The starting design is a 64-residue minibinder aimed at RecU, a bacterial Holliday junction resolvase.

Target sequence: MQGIPVCFDAKECNTDTFPLQNIHEHQVKFMEDFEKQGGIAFFLVSFTARDEFYYLRLAELLKFWNRAKEGGRKSFRREELDPSFFLSVERGVLVPYLTGLQRDLDMRD

Starting binder: QENDKDFVANFDDGMKILFNASKNDMKKFLKALKERFEQNKSEYSPEEIKIMEKLFKELEKALQ

Every structure and outcome here is computed: a predicted interface score judges each design, and nothing is measured in an assay.

The binder's second strand pairs with a target strand, with backbone hydrogen bonds from binder M15, K16 and L18 to target D9, F8 and V6. Its two helices lie against a target helix that presents the greasy F30 and F34 among the polar H26, K29, D33 and Q37. Each design mutates the best one so far, called the template, and all mutations are in the binder.

## Design 1: M15->I, A32->G, F56->L

M15, on the strand, packs against target D9, F30 and M31. A32 in the first helix only grazes target Q37, and F56 in the second grazes target F30.

The score is about level, so the template stays. I15 rests on target Q27 and M31, G32 still brushes Q37, and L56 makes no lasting contact. These positions seem to have some latitude, though the effects could be cancelling.

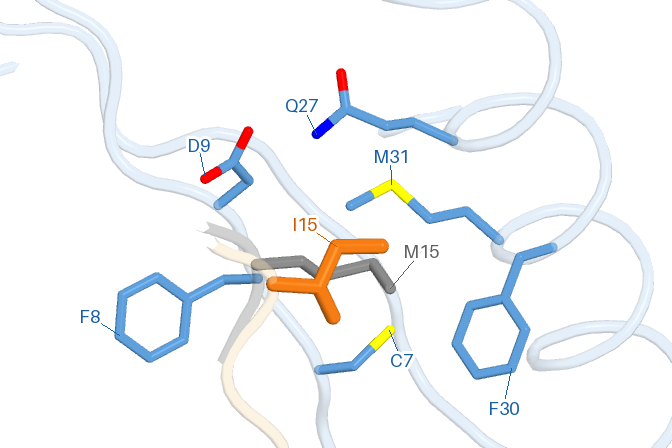
M15->I near target D9, Q27, F30 and M31, with the old side chain gray, the new one orange and target residues blue. Here and below, any dashes link polar atoms that lie close in one sampled model; the text goes by what most predictions agree on, which may be fewer bonds.

## Design 2: G14->Q, D25->Q, L33->D

Strand residue G14 lightly touches target D9. In the first helix, D25 hydrogen-bonds to target Q2, and L33 nestles among target F30, D33, F34 and Q37.

Predicted affinity is far lower, and the binder cannot be placed reliably. A carboxylate beside two phenylalanines and an aspartate is a likely culprit, but the other mutations may share the blame.

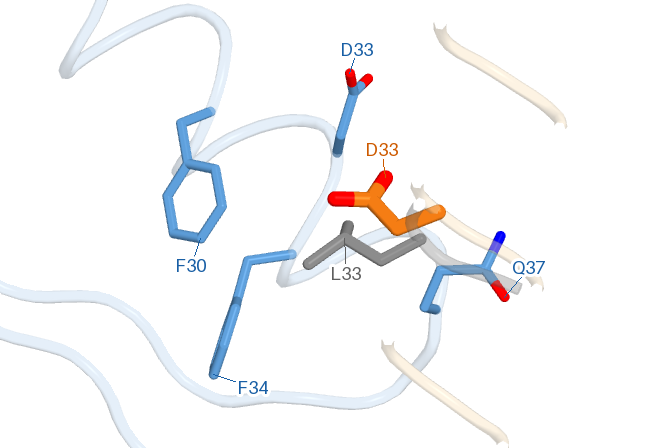
L33->D, overlaid on the template's pose, with target F30, D33, F34 and Q37.

## Design 3: N20->L

N20, in the loop after the strand, makes a backbone hydrogen bond with target G3.

This design is inferior by the score. L20 only skims target G3 and I4, the hydrogen bond is gone, and binder L18 loses its packing on target F8. Asparagine may support a loop shape that leucine adopts less easily.

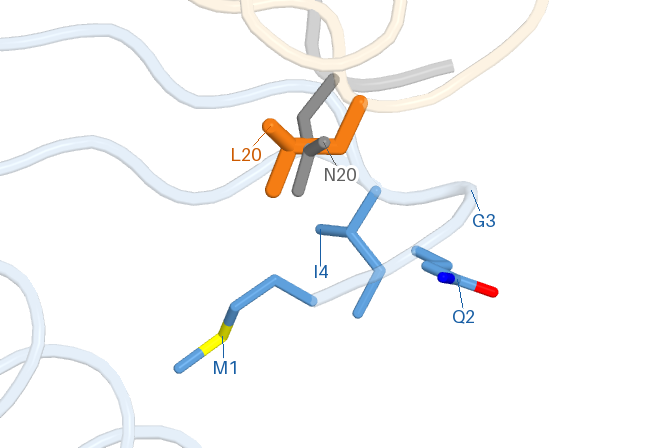
N20->L beside target Q2, G3 and I4.

## Design 4: I17->Y, L18->M, L33->Y

On the strand, I17 packs on target C7, F30 and F34, and L18 on target F8 and Y97. L33 meets the same F30 and F34 from the first helix.

The combination is expected to hurt badly, and no trustworthy pose emerges. Two tyrosines may overcrowd that patch, although no single mutation can be held responsible.

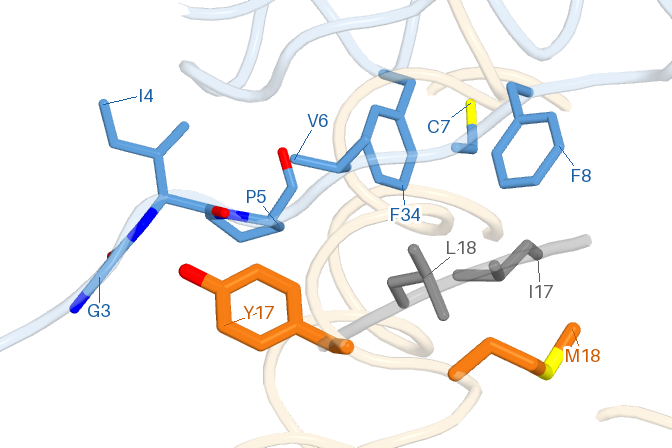
L18->M and I17->Y, overlaid on the template's pose, with target V6, C7, F8 and F34.

## Design 5: M15->L, F29->T, A32->L

M15 lies against target D9, F30 and M31, while A32 grazes target Q37. F29, in the first helix, spans target P5, F34, Q37 and G39.

By the score, the result is far inferior, with an uncertain binding position. Threonine cannot cover the surface that a phenyl ring does, which might explain the drop, but either new leucine could contribute.

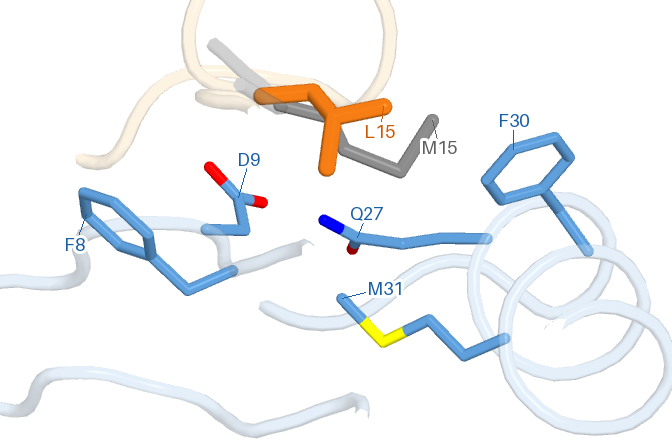
M15->L among target D9, Q27, F30 and M31.

## Design 6: I17->W

I17 points from the strand into the cluster of target C7, F30 and F34.

Predicted affinity is lower. W17 touches the same residues, while binder N20 loses its backbone bond to target G3. The bulky indole probably nudges the strand and loop out of place without finding new partners.

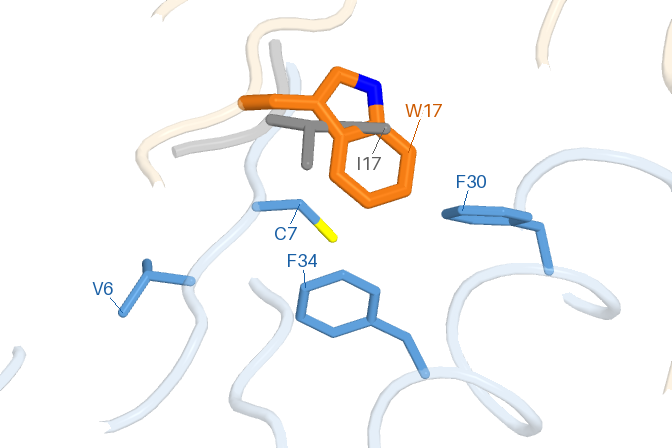
I17->W against target C7, F30 and F34.

## Design 7: L18->I

L18 pairs with target V6 through its backbone and lays its side chain on target F8 and Y97.

The swap makes no real difference to the score and is not kept. I18 retains V6 and F8 but drops Y97, and binder D13 loses its hydrogen bond to target H26. Isoleucine suits strands, and preserving the pairing appears to matter more than those two contacts.

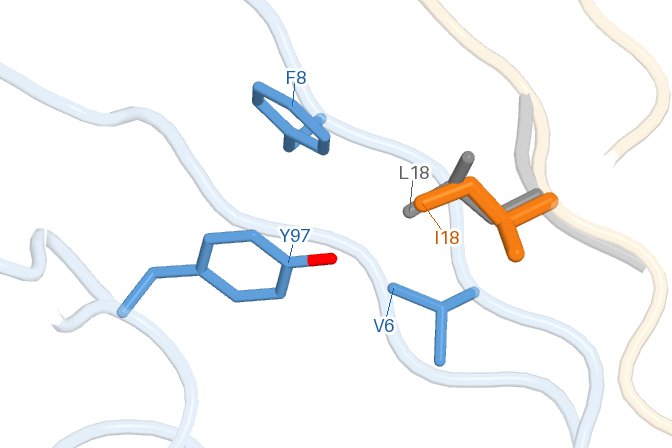
L18->I with target V6, F8 and Y97.

## Design 8: A21->K, S22->F, A32->V

In the loop after the strand, A21 packs on target G3 and S22 brushes target Q2. A32 sits at the fringe of target Q37.

A large fall in predicted affinity follows, and the pose is unresolved. All three side chains grow, so crowding is plausible, but the contacts do not identify a cause.

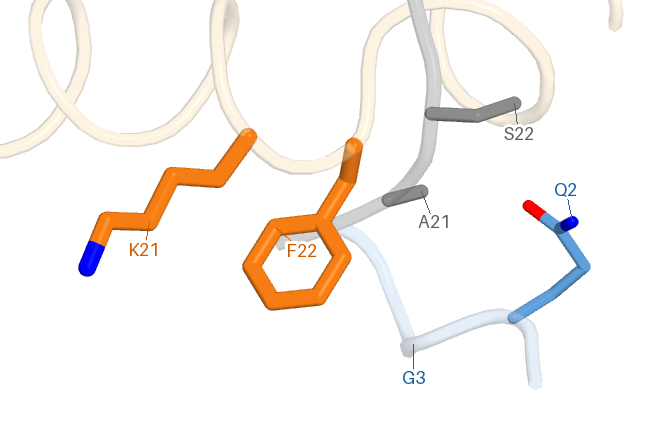
S22->F and A21->K, overlaid on the template's pose, near target Q2 and G3.

## Design 9: F29->Y

The ring of F29 sits among target P5, F34, Q37 and G39.

Adding a hydroxyl is expected to hurt, and the complex is no longer predicted with confidence. The site may have neither room nor a hydrogen-bond partner for the extra oxygen.

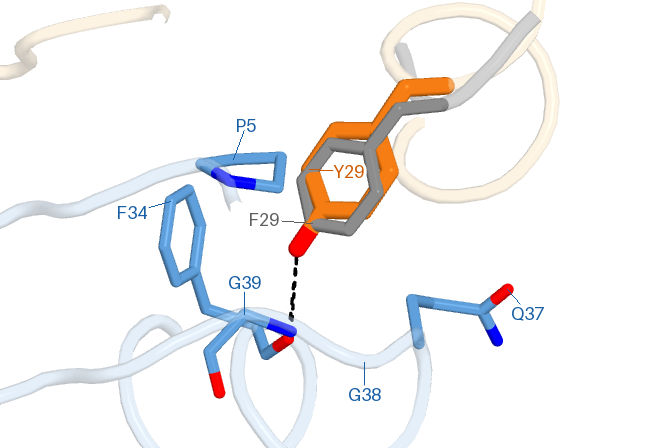
F29->Y amid target P5, F34, Q37 and G39.

## Design 10: K16->R, L18->F, L33->F

K16 and L18 both belong to the strand pairing and both pack on target F8. L33 leans on target F30 and F34.

This design scores as far inferior and has no dependable pose. Rigid rings may fit poorly where the leucines were, though their effects cannot be separated from the arginine's.

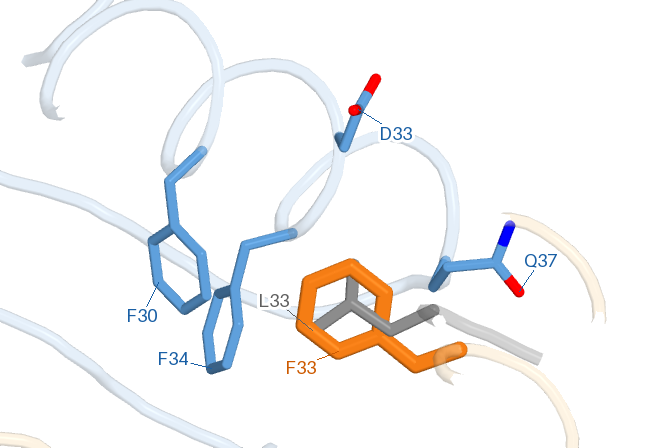
L33->F facing target F30, D33, F34 and Q37.

## Design 11: D13->E, A21->T, E48->L

Loop residues D13 and A21 touch target H26 and G3, respectively. E48, in the second helix, packs on target H26 and forms a salt bridge with target K29, while lying near the like-charged target E25.

Predicted affinity is much lower, and the placement is unclear. Leucine cannot form that salt bridge, but either loop mutation could also be at fault.

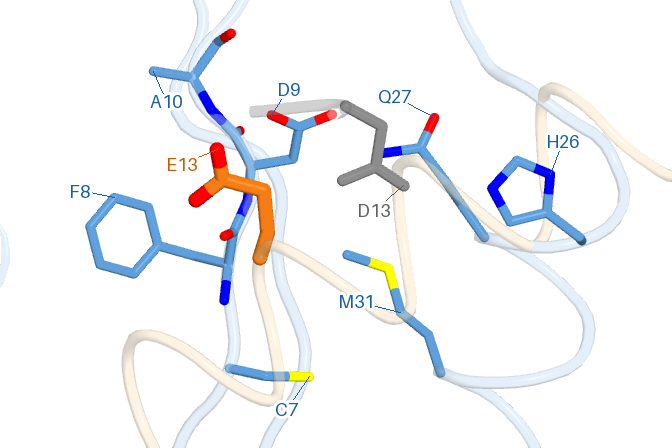
D13->E, overlaid on the template's pose, near target D9, H26 and Q27.

## Design 12: Y44->E

Y44, in the loop between the helices, packs against target K29.

Glutamate proves inferior by the score, leaving the pose in doubt. Although its charge complements lysine, an exposed salt bridge may be worth less than a ring lying along the lysine's hydrocarbon chain.

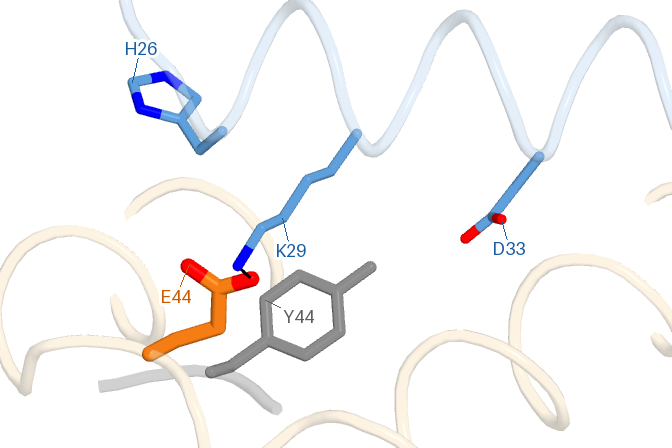
Y44->E near target H26, K29 and D33.

## Design 13: L55->Q

L55 reaches from the second helix to target F30.

Predicted affinity is essentially unchanged, and the template stands. Q55 has no persistent target contact, but binder F11 now packs on target F30 and binder M15 on target F8. These neighbors may make up for the missing leucine.

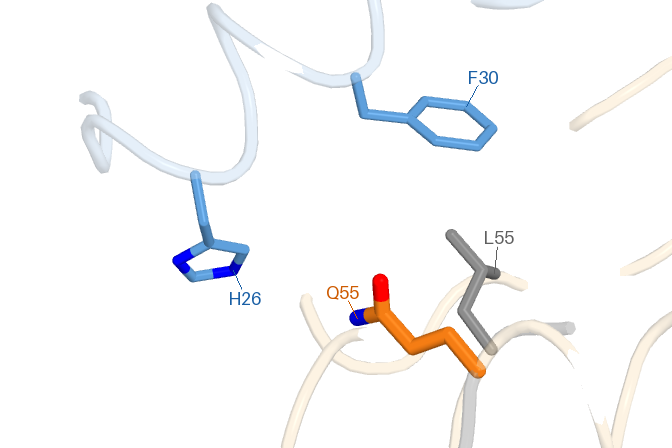
L55->Q with target H26 and F30.

## Design 14: D25->M

D25, early in the first helix, packs against target Q2 and hydrogen-bonds to it.

The mutation is expected to hurt. M25 loses Q2 and merely brushes target G3. This edge probably suits a short polar group, and aspartate may also stabilize the start of the helix.

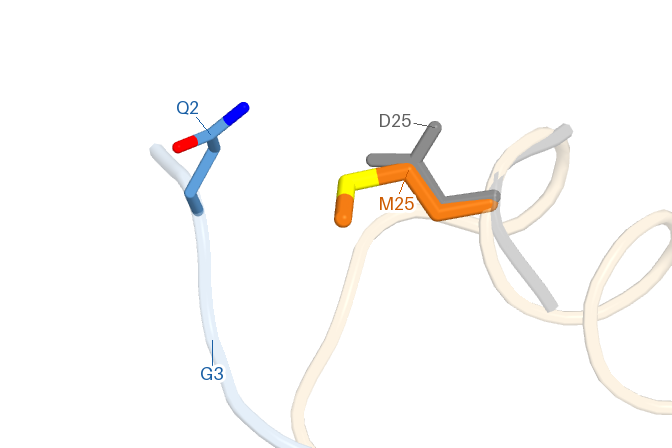
D25->M beside target Q2 and G3.

## Design 15: N20->D, L33->K, L55->F

N20 bonds to the backbone of target G3. L33 and L55 both pack on target F30, with L33 also reaching target D33 and F34.

The score marks this design as far inferior, and no convincing pose is found. Lysine could pair with target D33, but would bring a charge to the aromatic patch. Every design that replaces L33 has fared badly, though always with other mutations present.

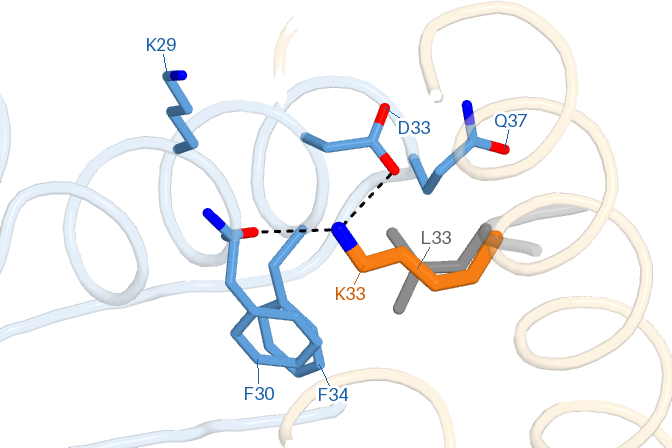
L33->K among target F30, D33, F34 and Q37.

## Design 16: N40->R

N40, late in the first helix, has no consistent contact with the target.

Predicted affinity is far higher, and this design becomes the template. R40 packs along target K29 and forms a salt bridge with target D33. Binder R36 also gains a salt bridge to D33, and binder Y44 picks up target H26, while the packing of binder L18 on target F8 and of R36 on target K36 is lost. Arginine likely works because it is long enough to reach an acid that asparagine could not engage.

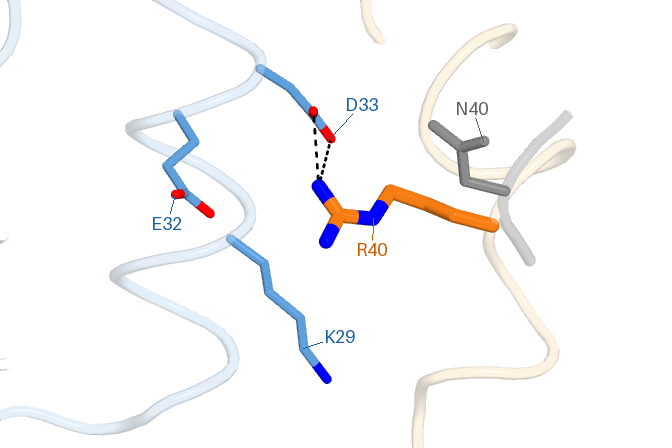
N40->R with target K29, E32 and D33.

## Design 17: I17->V, A32->G, F37->Y

In the template carrying R40, I17 packs on target C7, F30 and F34, and A32 on target Q37. Binder F37, in the first helix, makes no steady contact.

The design is superior by the score and becomes the template. V17 packs only on target F34, G32 grazes target Q37, and Y37 grazes target D33. Binder M15 regains its backbone bond to target D9. Binder R36 gives up its salt bridge to target D33, but packs on target K36 and bonds to its backbone, with the two charges no longer close. Smaller side chains may let the surfaces settle together, though no mutation can be credited alone.

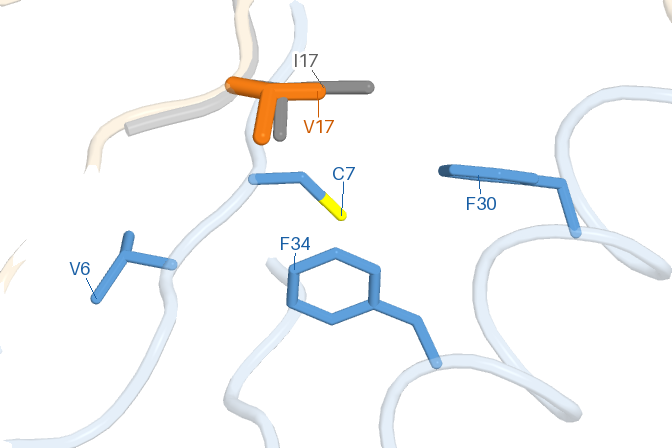
I17->V with target V6, C7, F30 and F34.

## What the target wants

The best design carries N40->R, I17->V, A32->G and F37->Y. Its interface is confidently modelled, and its predicted affinity is far higher than the start's.

Final binder: QENDKDFVANFDDGMKVLFNASKNDMKKFLKGLKERYEQRKSEYSPEEIKIMEKLFKELEKALQ

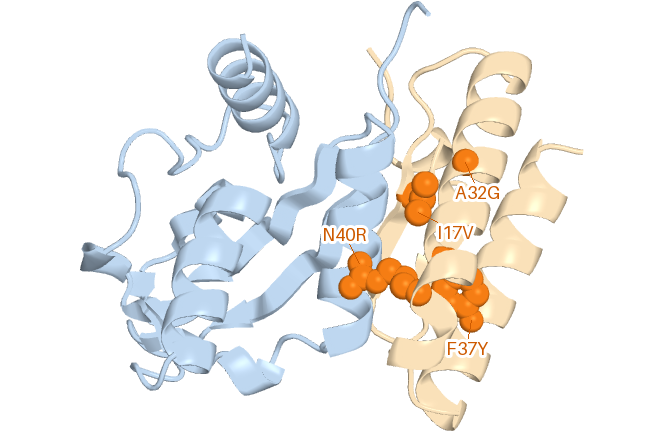
The final complex, with the target pale blue, the binder pale orange and the side chains that differ from the start as orange spheres.

The predictions favor a binder that pairs its strand, at positions 15 to 18, with target V6 to D9, and keeps N20 bonded to target G3. Over the aromatic patch of target F30 and F34, they favor valine or isoleucine at binder position 17, phenylalanine at 29 and, on less direct evidence, leucine at 33.

Along the target helix, the clearest predicted gain comes from arginine at binder position 40, which in the final model bridges to both target E32 and D33. Tyrosine at 44 is preferred to glutamate beside target K29, and aspartate at 25 to methionine. Binder positions 15, 18 and 55 show some tolerance.

The predictions argue against extra bulk at 17, a hydroxyl on the ring at 29 and leucine at 20. Charged or aromatic residues at 33 also look risky, although none is tested alone.